Biochemist: How does a nanobody grip a helix rich in alanine, valine and leucine, where side chains offer few hydrogen bonds and charged residues lie close by? That is the problem posed by this site on a DUF1659 domain-containing protein from Lactobacillus.

The target sequence is: MNFELMDQSVQYTFNNEAYGEDGFKKRTLKNVKKTASAEGVVAVGKAMAGLQDDALGAVVLIQRQGVPLTD

The starting nanobody is: ELQLVESGGGLVQAGGSLTVSCAASGRPLSTYVMGWSRQAPGKERELVAVILSSGIIRYADTVKGRFTISRDNAKNTLYLQMNSLKPEDTAMYYCAAQPDGGSKGKYWGQGTQVTVSG

A model of the two together, with the target as the first chain:
Amino acid sequence: MNFELMDQSVQYTFNNEAYGEDGFKKRTLKNVKKTASAEGVVAVGKAMAGLQDDALGAVVLIQRQGVPLTD
Amino acid sequence: ELQLVESGGGLVQAGGSLTVSCAASGRPLSTYVMGWSRQAPGKERELVAVILSSGIIRYADTVKGRFTISRDNAKNTLYLQMNSLKPEDTAMYYCAAQPDGGSKGKYWGQGTQVTVSG
């Protein structure tokens, strides 16, 4: 038996003084393909930050893994 | 100088479909990070779809599976196909473009209104 990836998400933190006292907001993109590279995930985060006039503060990959029951 | 003009907005019933377009002039779109944002009255602007110069596409979870971003480099036009529309999709939809590499020079269109009734 082995753990197998069920799904994964990416949480981005966007920094901007406009987001109040904390100066950030977080946005999670769900159902990220298992073939996604870290470079691709970061490139998307940078693109989003740029289009939003934000700074990219963090990128976190979140995974759910399960054990398939054979038969 | 890149100029962006949105069109195709209108009134549609819930469950319906609509395509908005963003015609670009001055520069080829293929070198830009492009996106669609929307803003409803009294709400923050929300980036709903992005397409990178590499061709990588991502959607906000609120529209994933319902909206499709595409780019036609021959027509220098960005599209957003919106299906299964909901009243909460009602907003002014803006096309945005930024040069790859993060330099200044972000461009916005004037917006096109999409109103979903029902």

Structural biologist: Every structure and every effect on binding here is computed, not measured. Numbering runs sequentially along each chain, without an antibody scheme.

At the start, binder V33 in CDR1 and V50 and L52 in CDR2 cover target helix residues A43, V44, A47 and L51. The binder's framework L47 rests against target M48, L51 and Q52, while Q98 and K106 in CDR3 meet the end of the helix. Each mutant is made from the best design so far, called the parent, and compared with it.

Biochemist: What does M34Y/Q98T do?

Structural biologist: It is predicted to leave binding about the same, so the parent stays. Binder residue 34 only grazes target L51 as either methionine or tyrosine. T98 lies against target G50 and L51 but lacks the glutamine's hydrogen bond to the L51 backbone, and binder K106 loses its bond to G50. Added packing may offset the lost bonds.

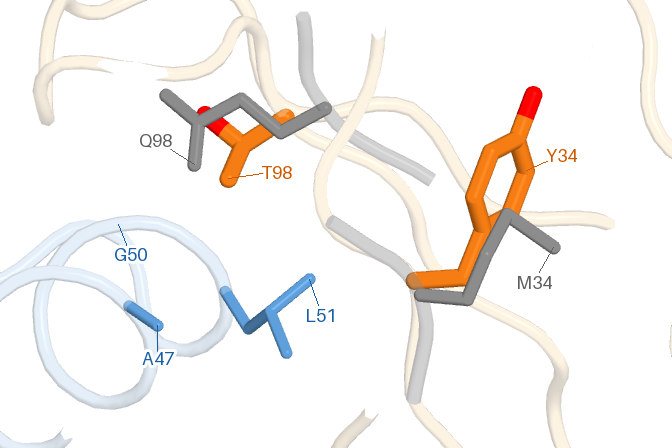
M34Y/Q98T is shown near target A47, G50 and L51, with old side chains gray, new ones orange and target residues blue. Dashes in these pictures mark polar contacts in a single prediction; the description keeps to bonds found in a majority of the models.

Biochemist: And R58V, in CDR2?

Structural biologist: This mutation is predicted to improve binding, and the mutant becomes the parent. Arginine touches target L29 and V44, whereas valine keeps only L29. Target R27 exchanges a hydrogen bond with the binder's L47 backbone for one with its Y59 backbone, and gains a salt bridge to binder D61. Removing a long, positive side chain plausibly lets R27 settle there.

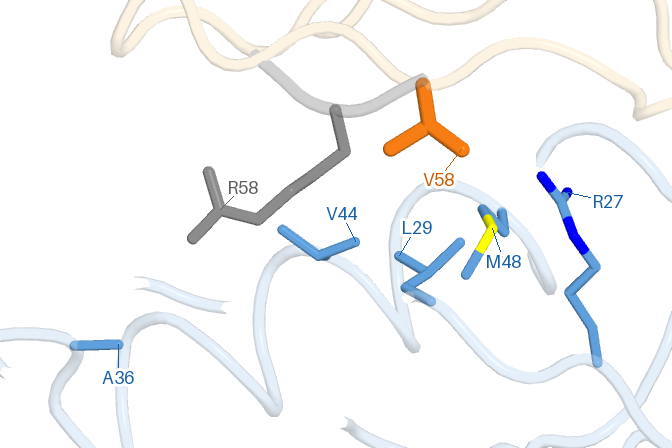
R58V is shown with target R27, L29, V44 and M48.

Biochemist: How does V33M/L52I fare?

Structural biologist: It is predicted to weaken binding and is dropped. In the parent, both positions touch target A47, and L52 also covers A43 and V44. The mutant cannot be placed reliably, so its contacts are unknown. A longer or differently branched side chain may fit this surface poorly, but neither mutation can be singled out.

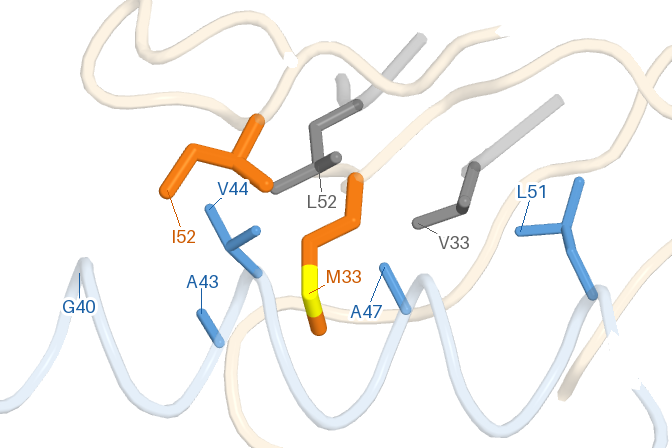
V33M/L52I is shown with target A43, V44, A47 and L51.

Biochemist: What about G35M/G101K?

Structural biologist: That pair is predicted to impair binding severely. The parent's G35, in CDR1, skims target L51, and G101, in CDR3, skims target K46. No dependable arrangement emerges for the mutant, so crowding by the added side chains is only a guess.

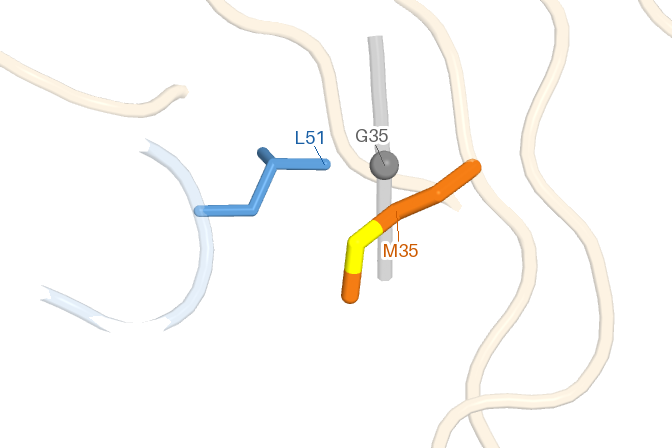
G35M is shown beside target L51.

Biochemist: And L52W/G101D?

Structural biologist: It is predicted to weaken binding greatly, again without a trustworthy pose. Binder L52 sits against target A43, V44 and A47, where an indole ring may be too large. Aspartate could also contribute, since it adds charge and restricts the loop's backbone.

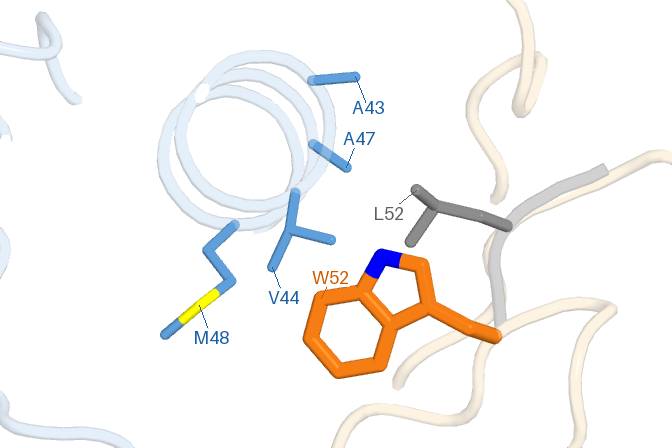
L52W is shown with target A43, V44, A47 and M48.

Biochemist: What happens with Q98L/G105V, both in CDR3?

Structural biologist: The pair is predicted to strengthen binding and is carried forward. G105 has no consistent target contact, but valine reaches target L51. L98 keeps the glutamine's contact with L51 while leaving G50. Binder S37 gains a hydrogen bond to the L51 backbone, and the G101 backbone gains one to target K46, although binder R45 loses its salt bridge to target D53. Better burial of L51 is a reasonable explanation, with credit going to the pair.

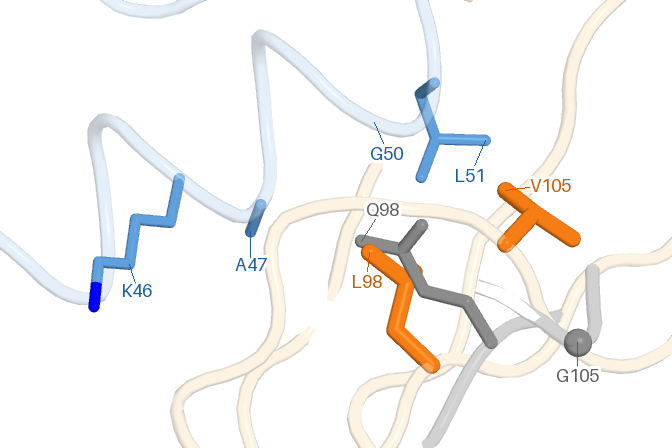
Q98L/G105V is shown with target K46, A47, G50 and L51.

Biochemist: How about G101D/S103W?

Structural biologist: This mutant is predicted to impair binding and is set aside. Tryptophan retains the serine's contact with target K46 and extends to target L56, but D101 loses the glycine's backbone hydrogen bond to K46. Placing an acid near a lysine yields no salt bridge here, and the extra packing may not repay the lost bond.

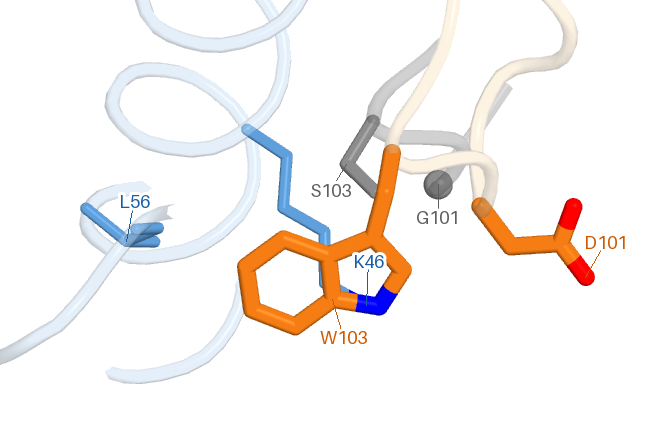
G101D/S103W is shown with target K46 and L56.

Biochemist: And I56W/S103E?

Structural biologist: Predicted binding is essentially unchanged, so the parent remains. In CDR2, I56 touches only target V44, while tryptophan also spreads over V32, A36, G40 and V41. E103 keeps target K46, adds A49 and L56, and forms hydrogen bonds to the G50 and L56 backbones. The contacts do not explain why this broader interface brings no gain.

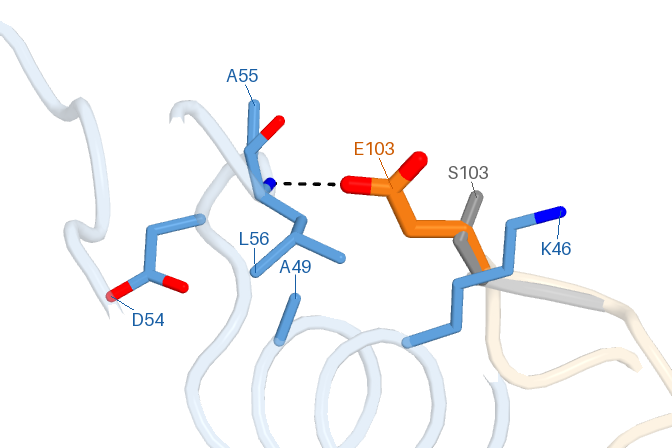
S103E is shown with target K46, A49, D54, A55 and L56.

Biochemist: What does V58K/L98N give?

Structural biologist: It is predicted to weaken binding sharply. The parent's V58 lies against target L29 and M48, and its L98 against L51. The mutant's placement is too uncertain to read. Both mutations put polar groups at nonpolar contacts, and lysine returns positive charge near target R27, so either could be costly.

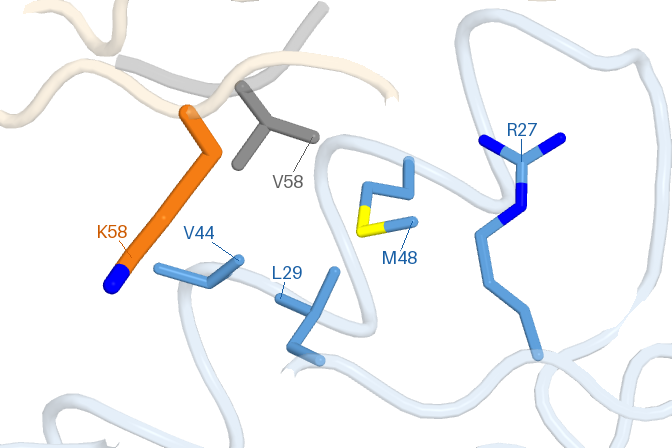
V58K is shown with target R27, L29, V44 and M48.

Biochemist: And L98Q/G102T?

Structural biologist: This combination is predicted to improve binding and becomes the parent. Residue 98 returns to glutamine, trading the leucine's contact with target L51 for a hydrogen bond to the K46 backbone. T102, like the glycine before it, hardly meets the target. Binder S103 gains a backbone-to-backbone hydrogen bond with target G50, and binder V33 regains A47. Threonine might help by shaping the loop, though its effect cannot be separated from the glutamine's.

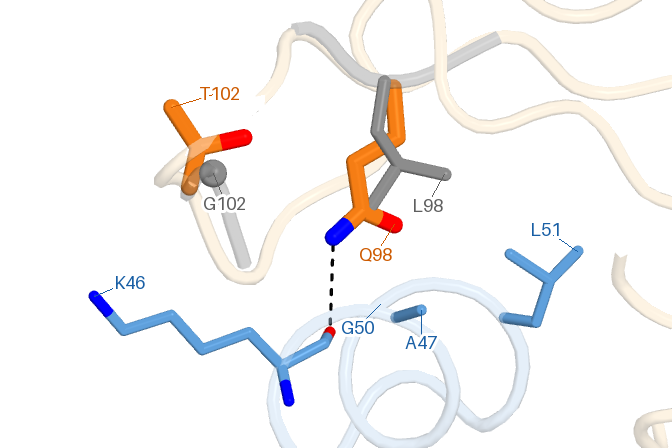
L98Q/G102T is shown with target K46, A47, G50 and L51.

Biochemist: What of V50G/Y59R, in CDR2?

Structural biologist: It is predicted to impair binding. Glycine gives up most of the valine's contact with target L51, and binder V58 comes away from target L29. Residue 59 keeps its backbone hydrogen bond to target R27, so lost nonpolar packing seems the likelier cause.

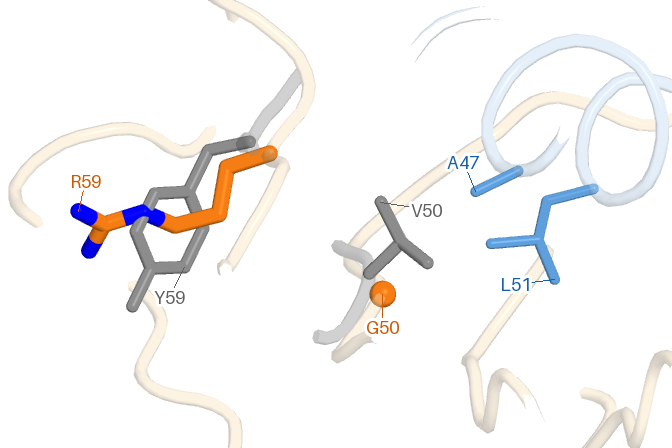
V50G/Y59R is shown with target A47 and L51.

Biochemist: How does Y59D/G101R compare?

Structural biologist: Binding is predicted to stay much as it is, and the parent is kept. Binder residues 59 and 101 still hydrogen-bond to target R27 and K46, respectively. Both bonds use the binder's backbone, which may explain why such different side chains are tolerated.

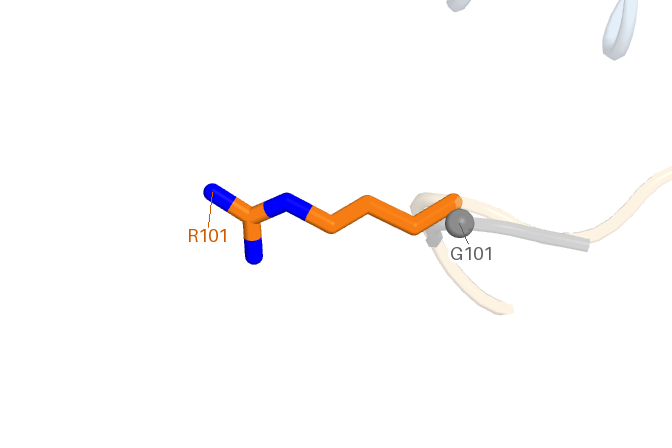
G101R is shown with no target residue near enough to draw.

Biochemist: And G101P alone?

Structural biologist: Proline is predicted to weaken binding. The backbone hydrogen bond from residue 101 to target K46 disappears, binder Q98 shifts its bond from the K46 backbone to that of A47, and binder S103 loses its bond with target G50. The ring's restricted geometry probably disturbs the loop beyond the mutated position.

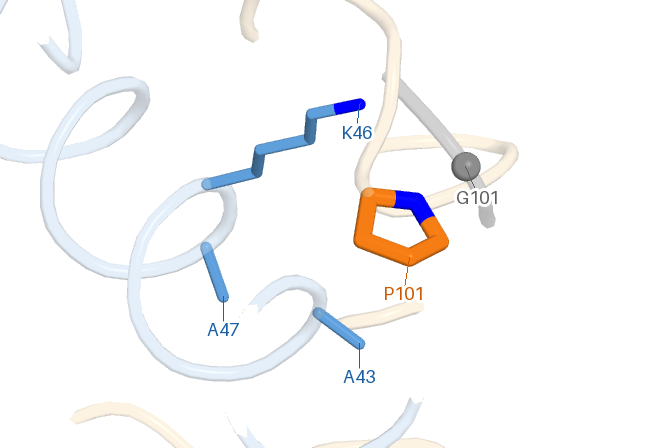
G101P is shown with target A43, K46 and A47.

Biochemist: What does K104S/V105H do?

Structural biologist: It is predicted to impair binding heavily. In the parent, V105 covers target G50 and L51, while K104 merely brushes G50. Neither replacement holds a steady contact. Binder S37 loses its bond to the L51 backbone, and a salt bridge from binder K106 to target D53 apparently cannot compensate. Losing the valine looks more important, but that is an inference.

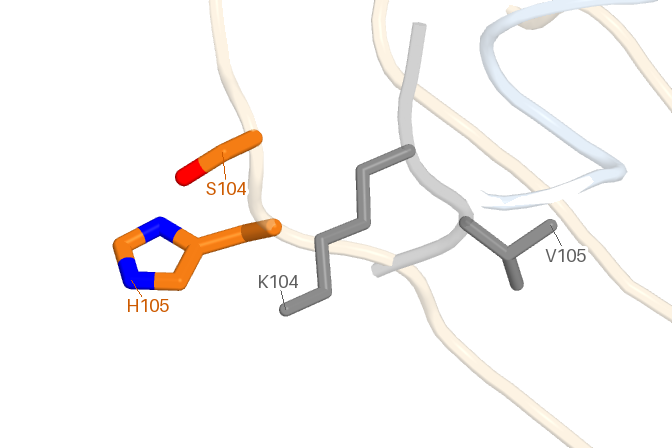
K104S/V105H is shown with the old binder laid onto the new pose and no target residue near enough to draw.

Biochemist: And V58W?

Structural biologist: This single mutation is predicted to weaken binding greatly. Tryptophan keeps the valine's contacts with target L29 and M48 and adds R27 and V44. However, R27 loses both its hydrogen bond to binder Y59 and its salt bridge to binder D61, and the S37 bond to target L51 goes too. The bulky ring seems to displace polar interactions worth more than its added packing.

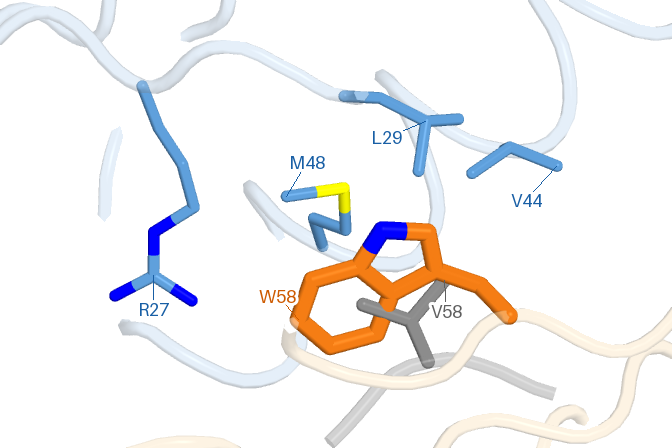
V58W is shown with target R27, L29, V44 and M48.

Biochemist: How about G35M/V105F?

Structural biologist: The pair is predicted to impair binding severely, and no reliable complex is obtained. The parent's G35 and V105 both border target L51, so enlarging them may overfill the space around it. Both mutants containing G35M fare badly, but each carries another mutation.

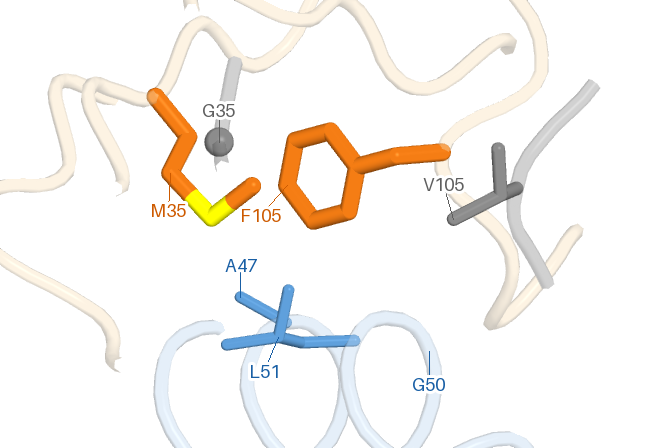
G35M/V105F is shown with target A47, G50 and L51.

Biochemist: What about I56T?

Structural biologist: It is predicted to make little difference to binding and is not kept. Threonine largely gives up the isoleucine's contact with target V44, while binder K64 no longer sits close to the like-charged target R27. These effects may cancel, or position 56 may matter little, as the mutant with tryptophan there also suggests.

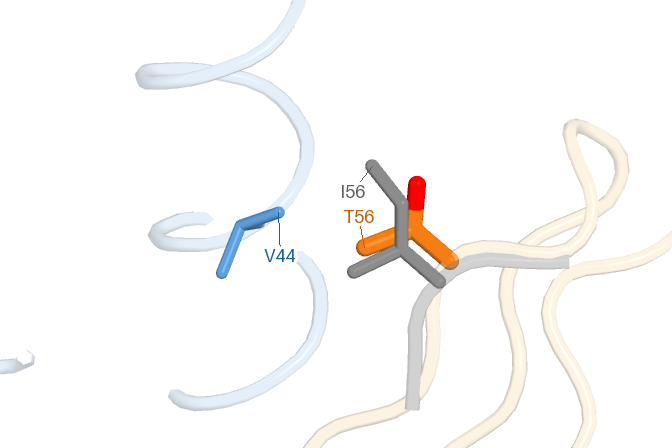
I56T is shown beside target V44.

Biochemist: And G101I/V105H?

Structural biologist: It is predicted to weaken binding by a wide margin. I101 rests on target A43, K46 and A47 but lacks the glycine's backbone hydrogen bond to K46. Histidine again fails to replace the valine's contacts with target G50 and L51, and binder Q98 and S103 lose their bonds to the target backbone. The loop appears to be unseated, perhaps by both mutations.

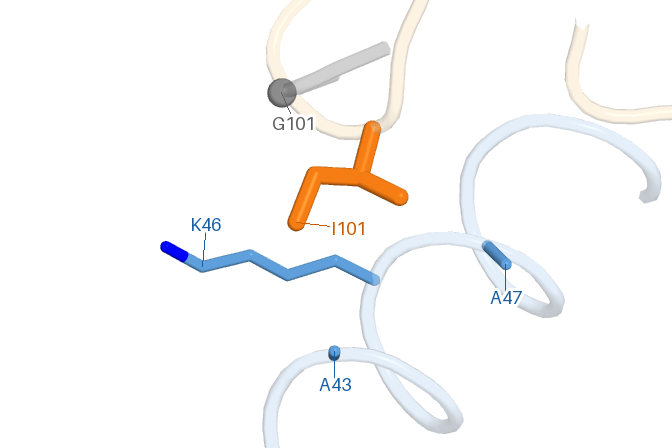
G101I is shown with target A43, K46 and A47, with the old binder laid onto the new pose.

Biochemist: Which design ranks highest overall?

Structural biologist: The one carrying R58V/G102T/G105V, with residue 98 back at its starting glutamine. It is predicted to bind far better than the start, and its modelled interface is moderately confident.

Its sequence is: ELQLVESGGGLVQAGGSLTVSCAASGRPLSTYVMGWSRQAPGKERELVAVILSSGIIVYADTVKGRFTISRDNAKNTLYLQMNSLKPEDTAMYYCAAQPDGTSKVKYWGQGTQVTVSG

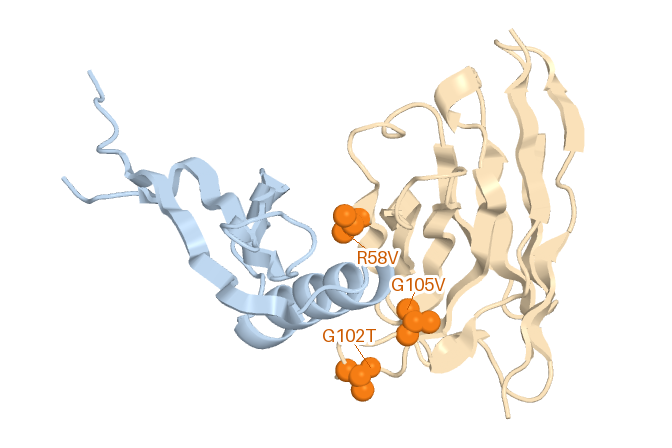
The final complex is shown with the target pale blue, the binder pale orange and side chains that differ from the start as orange spheres.

Biochemist: So what does this target want from a binder?

Structural biologist: The predictions favor modestly sized nonpolar side chains around the helix: binder L47, V50 and V105 against target L51, and binder V33 and L52 over the patch formed by A43, V44 and A47. At binder position 58 they favor compact valine, which meets target L29 and M48 and appears to leave R27 free to pair with binder D61 and the Y59 backbone.

They also favor hydrogen bonds involving backbone atoms, from binder S37 to target L51, Q98 and G101 to target K46, and S103 to target G50. Binder positions 56 and 59 look more permissive.

The clearest things to avoid in the binder are tryptophan at 58 and proline at 101. Paired mutations also argue, less directly, against bulk at 35, rings at 105, replacing L52 or stripping away the side chain of V50. Throughout, extra contact alone is a poor guide to predicted binding, especially when it costs these hydrogen bonds.